Biochemist: The target is a restriction endonuclease type IV Mrr domain-containing protein from Clostridia, possibly just one domain of it, and the binder is a 91-residue minibinder.

Target sequence: MGEVTRILAALKTVRPSPTCEEYDLHHLVAQALEKAGIPFTHEAHLEKGARIDFLAGTIGIEVKKRAARATIMKQIGRYLDSASVSCLIVATRHGVDLPAKLHGKPVYTVCLSRNWGIAI

Starting design: SLDLSGYSRSAVRRMARRQMRRVRTAMRNLRRYARNWRGGPDRELEAELYAVRARADELKAAFADSPELVALLDEYRALINETIAALEAAQ

The two are predicted to dock like this:
């Protein structure tokens, strides 16, 4: 629970440029986790050949530039079936409306475009 | 809406100083975006910029008697408008 909060705080420091491709987003996320002192595996292998973008302990992190809600739901359902994943954080360039729980495990969302920190 | 009528002058000055720090941070972040921008459209950022511009106008009205904050809000508003113009030209 506290570790999810630490990861969410780190992800709120990620400020992608408007032209960031998905691999650029992965790089920025990795840097944010490293700066926060959070150990992780990038491109962690799960069961049945599934691969999640980041795994920090049992907390999965998936990073998307673009994807339809239905596509995201299918992908994260596979991750949440893994015993290695106790909850999932979905960090998207654009906002996406996901349920707070899926397959009995918590799901958190971060909209990276809102991290620009330009609000006053 | 913002109504400062019930606050002491010292409270308003403290509020204005906090607001200036927020505006300075926001300006640095927007300048960083501009330096890293590769010329593509970004409708989500553009929508947020319009919202922040409206907020800047609200703050100017509420803090009309705080000239340093008003000047900083004018500077930020100009940066916002430059960024919107650049994003719209990229469409």
């Amino acid at each position: 629970m506290g570790e999810v909060t630490r990861i969410l705080a780190a992800l709120k420091t990620v400020r992608p440029s408007p032209t960031c491709e998905e691999y650029d987003l992965h790089h920025l996320v990795a840097q944010a986790l490293e700066k926060a002192g959070i150990p992780f595996t990038h491109e962690a292998h799960l069961e049945k050949g599934a691969r999640i973008d980041f795994l920090a302990g049992t907390i999965g992190i998936e990073v998307k530039k673009r994807a339809a809600r239905a596509t995201i739901m299918k992908q994260i359902g596979r991750y949440l079936d893994s015993a290695s994943v106790s909850c999932l954080i979905v960090a998207t360039r654009h906002g996406v409306d996901l349920p707070a729980k899926l397959h009995g495990k918590p799901v958190y969302t971060v909209c990276l475009s809102r991290n620009w920190g330009i609000a006053i | 809406s913002l109504d400062l009528s019930g606050y002491s002058r010292s409270a308003v000055r403290r509020m204005a100083r906090r607001q200036m720090r927020r505006v300075r941070t926001a300006m640095r972040n927007l300048r960083r975006y501009a330096r890293n921008w590769r010329g593509g459209p970004d409708r989500e950022l553009e929508a947020e910029l319009y919202a922040v511009r409206a907020r800047a106008d609200e703050l100017k009205a509420a803090f009309a008697d705080s000239p340093e904050l008003v000047a900083l809000l004018d500077e930020y508003r100009a940066l916002i408008n430059e960024t919107i113009a650049a994003l719209e030209a990229a469409q």

How does the binder sit?

Structural biologist: All structures and binding changes here are computed predictions, unconfirmed by measurement. The binder's three helices gather around the end of the target chain, W116 to I120. Binder A26, L30, E48, L49 and V52 surround target I118, while R22, V23, V52, R55, L59 and Y76 meet I120. Binder L45 lies against W116, and N29 and Y76 hydrogen-bond to this stretch's backbone.

Further along, binder Y33, W37 and R38 cover the target's P18–T19 loop, D42 forms a salt bridge with target R93, and E44 hydrogen-bonds to H94 and S113. Each mutant is compared with the incumbent, the best design so far.

Biochemist: What does V52T do in the binder's second helix?

Structural biologist: It is predicted to be harmless, and the incumbent stays. Valine touches target I118 and I120, whereas threonine keeps only I120. The two have nearly the same branched shape, which may explain why a hydroxyl can replace a methyl here.

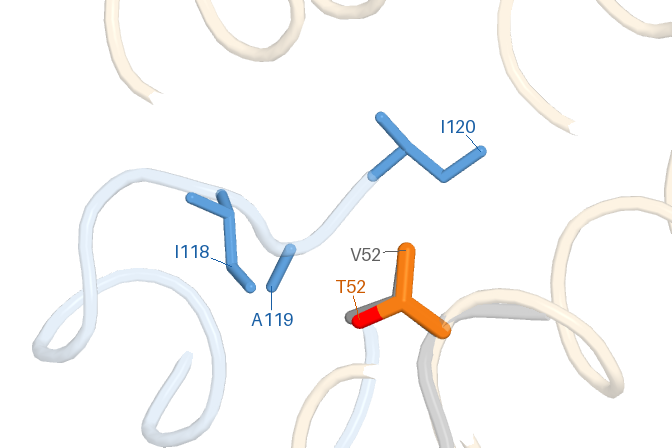
Close-up of V52T near target I118, A119 and I120, with the old side chain gray, the new one orange and target residues blue. The close-ups each come from a single predicted structure, whose polar contacts are dashed; the description keeps to bonds found in a majority of the models.

Biochemist: And L30E, in the first helix?

Structural biologist: That mutant is a poorer predicted binder and is dropped. Leucine rests against target I118. The mutant cannot be placed reliably, but a charge probably fits badly beside a hydrophobic side chain, where it would shed water without gaining a partner.

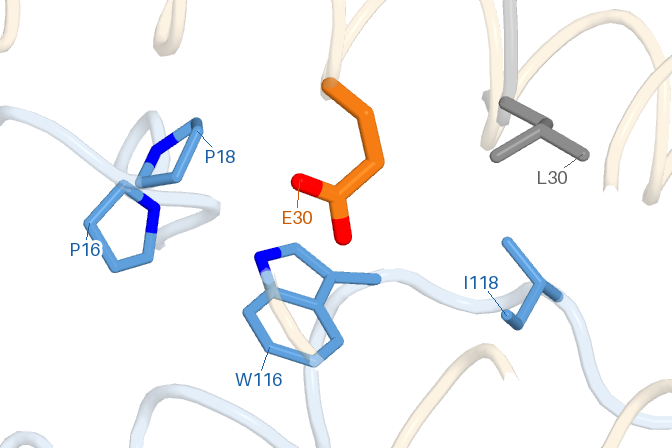
L30E laid onto the incumbent's pose, with target P16, P18, W116 and I118.

Biochemist: What about R22K, in the same helix?

Structural biologist: Predicted binding is unchanged, so R22 stays. Arginine leans on target I120. Lysine also offers a long, positively charged side chain, though its pose is too uncertain to say that it does the same job.

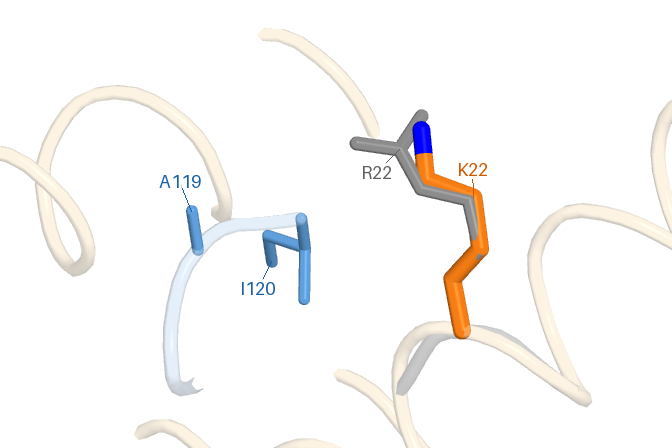
R22K laid onto the incumbent's pose, with target A119 and I120.

Biochemist: How does E44T fare in the second helix?

Structural biologist: It makes no real difference to predicted binding and is not kept. Threonine preserves glutamate's packing and hydrogen bonding with target H94, loses the bond to S113 and picks up contact with C111. Binder R32 also no longer sits close to the like-charged target R15. The gains and losses may cancel.

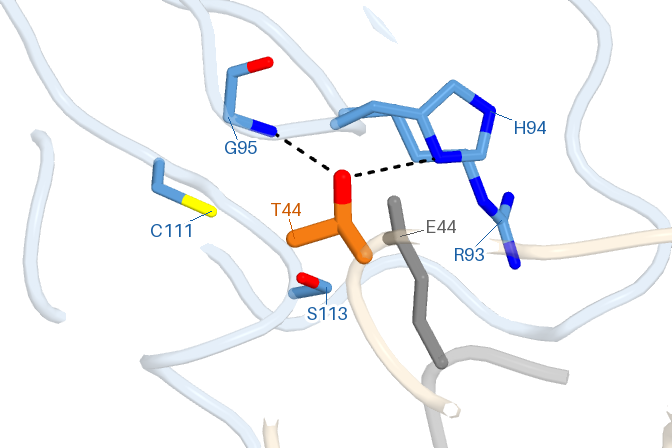
E44T beside target R93, H94, G95, C111 and S113.

Biochemist: What happens with Q19R, in the first helix?

Structural biologist: Predicted binding holds level, and Q19 remains. Glutamine only grazes target I120, so there may be little to lose. Where the arginine would sit is unclear.

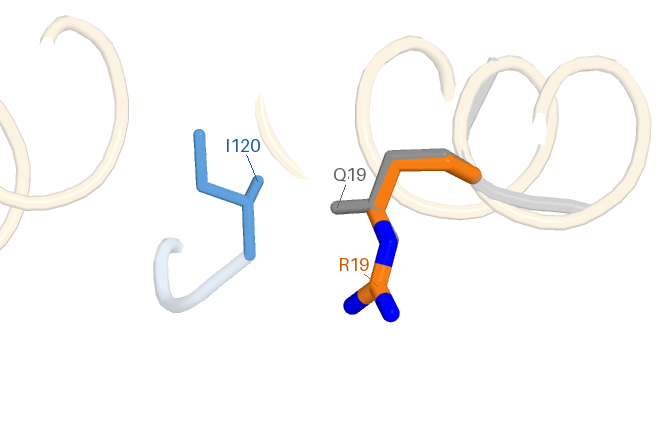
Q19R laid onto the incumbent's pose, with target I120.

Biochemist: And D3N?

Structural biologist: It is predicted to be harmless, leaving the incumbent in place. The substitution removes a negative charge from a loop at the binder's start, where neither residue makes lasting contact with the target.

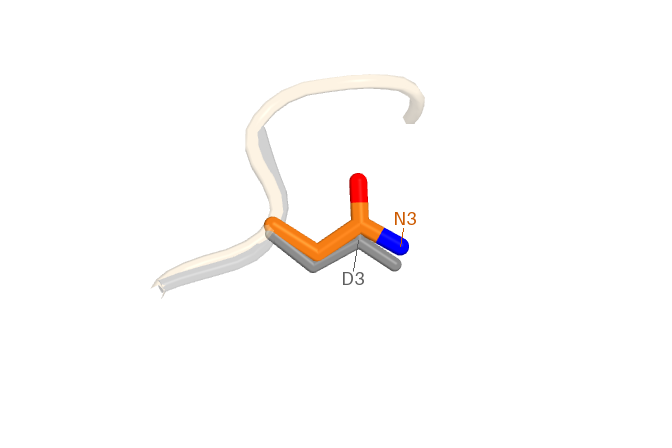
D3N, with no target residue close enough to be drawn.

Biochemist: What about V23A, D42Y, E44M and L73G together?

Structural biologist: The combination is predicted to weaken binding and is set aside. In the incumbent, V23 touches target I120, L73 brushes it, D42 pairs with R93, and E44 bonds to H94 and S113. The mutant has no dependable pose. It trims hydrophobic side chains, removes both acids and puts flexible glycine in the third helix, and any of these could be responsible.

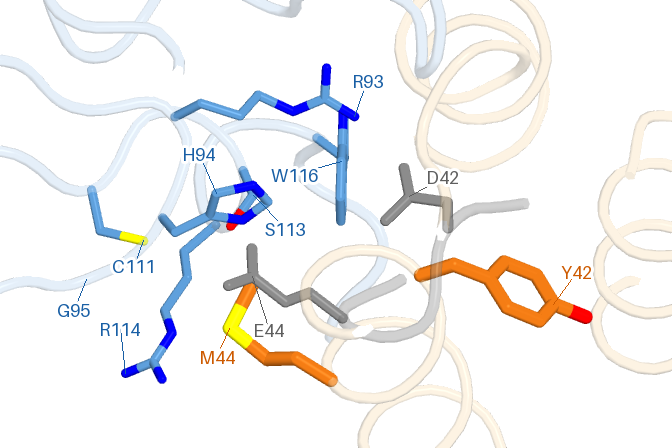
E44M and D42Y laid onto the incumbent's pose, with target R93, H94, G95, C111, S113, R114 and W116.

Biochemist: And R32I, L45I, E48T and V52T as a set?

Structural biologist: Predicted binding is improved, and this mutant becomes the incumbent. In the first helix, I32 removes a positive charge near target R15 and lightly touches W116. In the second, I45 reaches I118 as well as W116, T48 adds A119 to its I118 contact, and T52 trades I118 for A119 while keeping I120. Binder N29 and N36 also settle against W116 and E44 against S113, while R38 leaves T19.

Less repulsion and a closer fit around the target's hydrophobic end are plausible reasons. No single substitution can take the credit, and V52T alone was neutral.

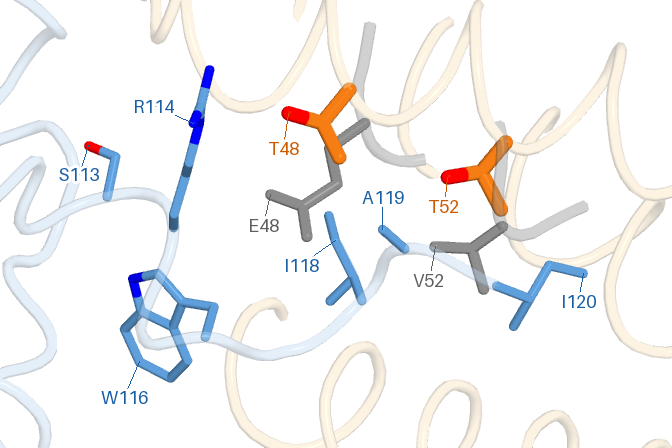
V52T and E48T with target S113, R114, W116, I118, A119 and I120.

Biochemist: What does A11S do on that background?

Structural biologist: It leaves predicted binding where it was and is not adopted. Neither residue at this first-helix position engages the target steadily. Binder T48 loses its contact with target A119, apparently at little cost.

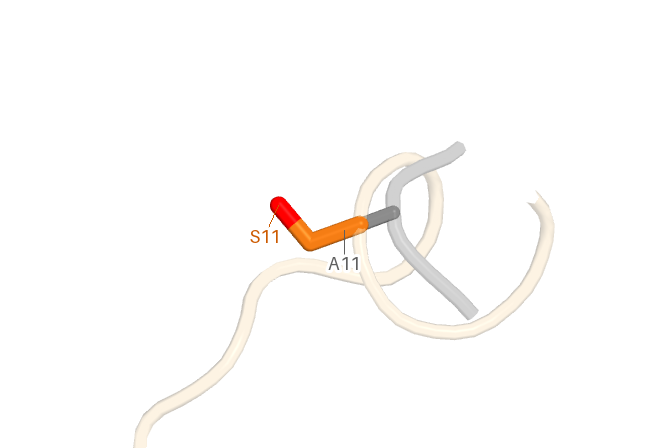
A11S, with no target residue close enough to be drawn.

Biochemist: What about Y76F, in the third helix?

Structural biologist: It is predicted to be harmful, so tyrosine stays. Y76 lies against target I120 and hydrogen-bonds to the backbone of I118. Phenylalanine keeps the ring but lacks the hydroxyl, which suggests that this bond matters, although the mutant's own pose is unresolved.

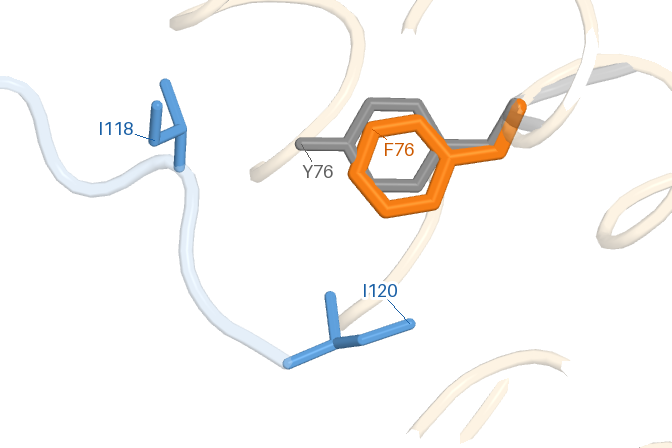
Y76F laid onto the incumbent's pose, with target I118 and I120.

Biochemist: And G40F, in the loop between the first two helices?

Structural biologist: This is a far better predicted binder and takes over as the incumbent. Glycine hardly reaches target P18, whereas phenylalanine covers both P18 and T19. Aromatic rings stack well on proline, and this added surface probably drives the gain. The surroundings adjust too: binder W37 gains target S17 and W116, while Y33 leaves P18, N36 leaves W116 and E44 leaves C111.

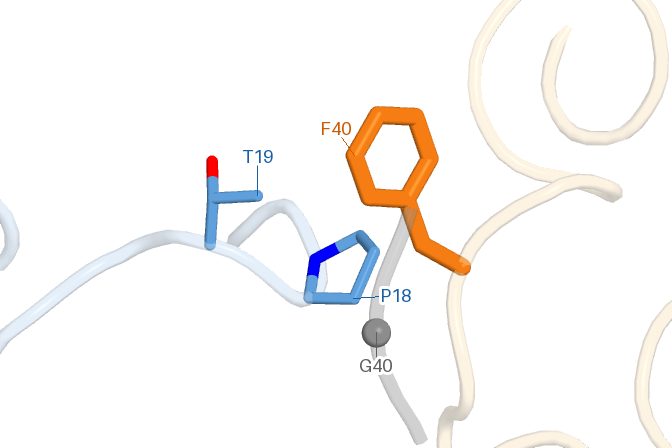
G40F with target P18 and T19.

Biochemist: How do N29S, Y33Q, E44T and L73F do together?

Structural biologist: Predicted binding is sharply reduced, and none is retained. The incumbent's N29 hydrogen-bonds to target R15 and the backbone of W116 and G117. Y33 rests on W116, E44 on H94, and L73 skims I120. Serine may be too short for asparagine's bonds, and glutamine lacks tyrosine's ring. E44T was neutral in an earlier background, but with several changes and no trustworthy pose, the cause stays open.

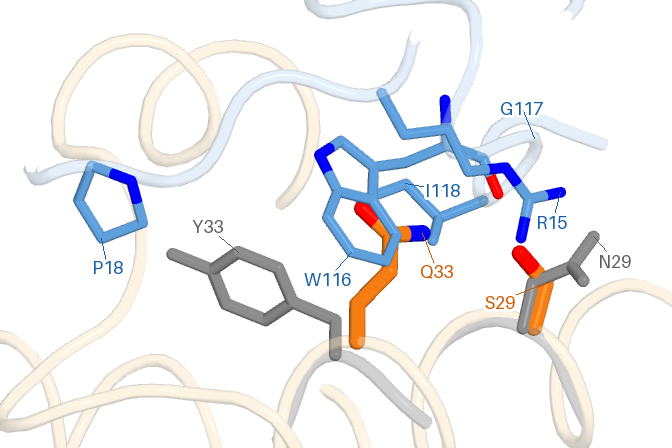
N29S and Y33Q laid onto the incumbent's pose, with target R15, P18, W116, G117 and I118.

Biochemist: What about R43Y, early in the second helix?

Structural biologist: It is predicted to weaken binding, so R43 stays. Arginine sits near the like-charged target R66, and tyrosine makes no stable target contact. Removing that repulsion might be expected to help, so the contacts do not explain the result.

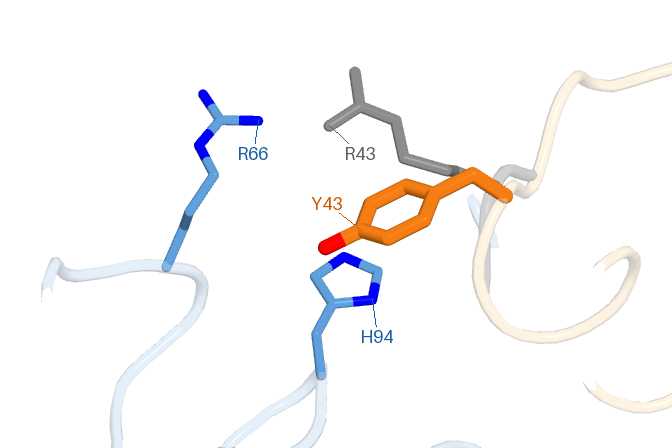
R43Y with target R66 and H94.

Biochemist: And F40Y, in the binder's loop?

Structural biologist: Predicted binding is unchanged, and phenylalanine is kept. Tyrosine covers the same target residues, P18 and T19, while binder Y33 gains I118 and T48 regains A119. The ring seems to be what counts, with or without a hydroxyl.

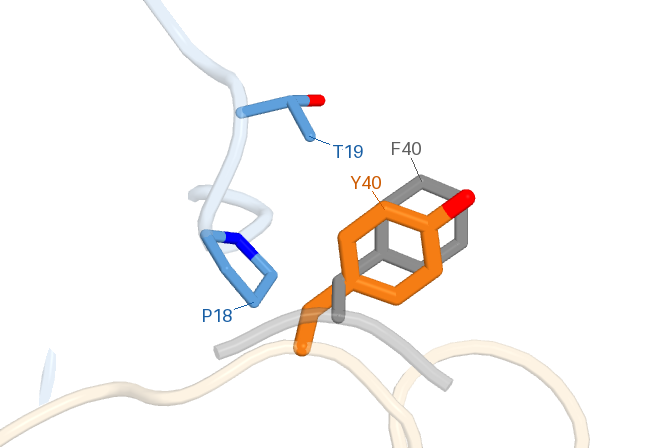
F40Y with target P18 and T19.

Biochemist: What comes of combining F40E, T48F, T52V and Y76L?

Structural biologist: The result is a much poorer predicted binder, and the incumbent stands. No reliable pose emerges. The mutant gives up the ring on target P18 and T19, along with the hydroxyl that bonds to the I118 backbone. It also puts a bulky ring where T48 meets I118 and restores valine where T52 meets A119 and I120. The single mutants make positions 40 and 76 reasonable suspects, but the effects cannot be separated.

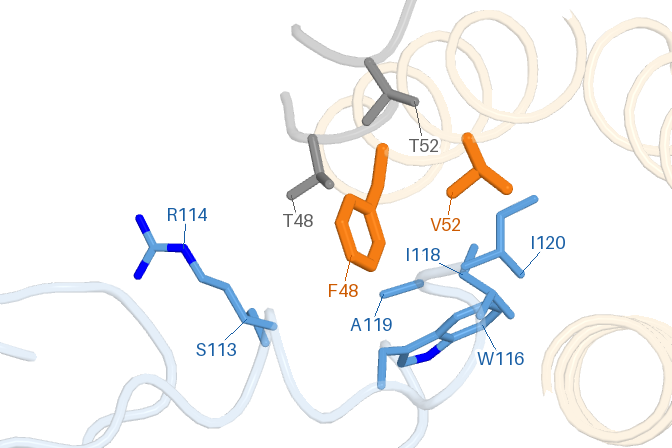
T48F and T52V with target S113, R114, W116, I118, A119 and I120.

Biochemist: What does A51S do in the second helix?

Structural biologist: It is predicted to be helpful and joins the incumbent. Neither alanine nor serine holds a contact with the target. Elsewhere, binder Y33 returns to target P18, and E44 moves from H94 to C111 and R114. A small shift in how the binder sits could be involved, but no direct contact accounts for the gain.

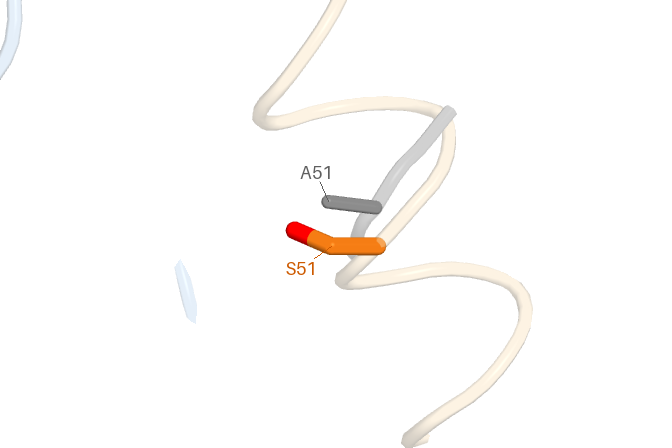
A51S, with no target residue close enough to be drawn.

Biochemist: And R43Q?

Structural biologist: Predicted binding falls steeply, so arginine is retained. In this incumbent R43 lies against target H94. Glutamine loses that contact, and binder Y33 comes off P18. Since tyrosine also did worse here, arginine's reach or charge may matter, perhaps partly within the binder itself.

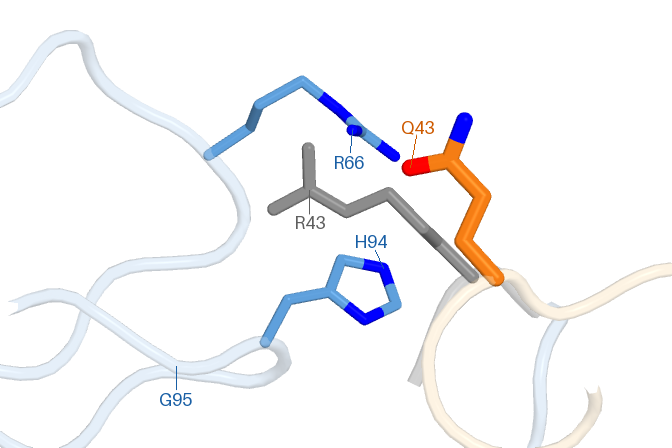
R43Q with target R66, H94 and G95.

Biochemist: What about T52Y, in the second helix?

Structural biologist: It is predicted to be very harmful and is discarded. Threonine fits against target A119 and I120, while tyrosine touches I118 and A119 and loses I120. Binder Q19 gains a hydrogen bond to the I120 backbone, but E44 abandons C111, S113 and R114 for H94. As valine and threonine were interchangeable, the large ring probably disturbs a space suited to a small branched residue.

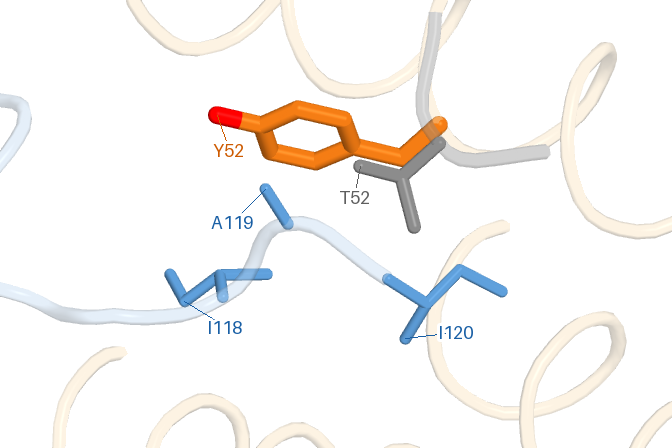
T52Y with target I118, A119 and I120.

Biochemist: Which design comes out best overall?

Structural biologist: The one carrying R32I, G40F, L45I, E48T, A51S and V52T. It is a far better predicted binder than the starting design, and its interface is modelled with confidence.

Final design: SLDLSGYSRSAVRRMARRQMRRVRTAMRNLRIYARNWRGFPDREIEATLYSTRARADELKAAFADSPELVALLDEYRALINETIAALEAAQ

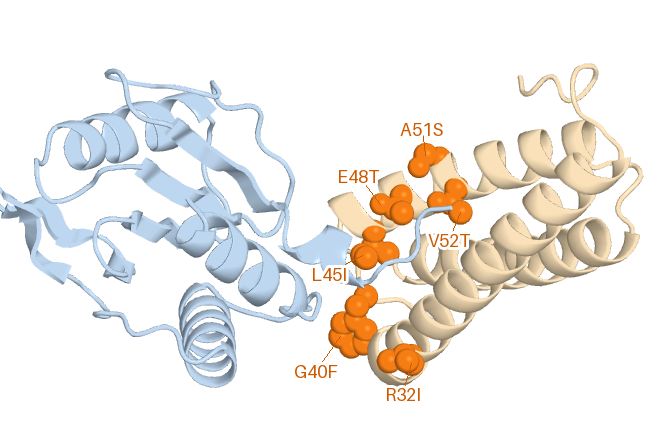
The whole final complex, with the target pale blue, the binder pale orange and side chains that differ from the start as orange spheres.

Biochemist: So what does this target want from a binder?

Structural biologist: The predictions favor a snug, largely nonpolar groove for target W116 to I120. Binder V23, A26, L30, Y33, I45, T48 and T52 line it, with R22 and R55 flanking I120. Position 52 suits a small branched side chain. Polar groups anchor the target's backbone: N29 at W116 and G117, R22 at I120, and the Y76 hydroxyl at I118.

They also favor aromatic cover for the target's P18–T19 loop, from phenylalanine or tyrosine at binder position 40 alongside Y33 and W37. At the polar edge, binder D42 and E44 pair with target R93 and R114, though threonine was tolerated at 44 in the starting design. Arginine is preferred at 43 and serine at 51, for less clear reasons, and the uncharged I32 near target R15 has support only as part of a set.

The predictions argue against an acid at binder position 30, a bulky ring at 52, replacing R43 with tyrosine or glutamine, and removing the hydroxyl of Y76.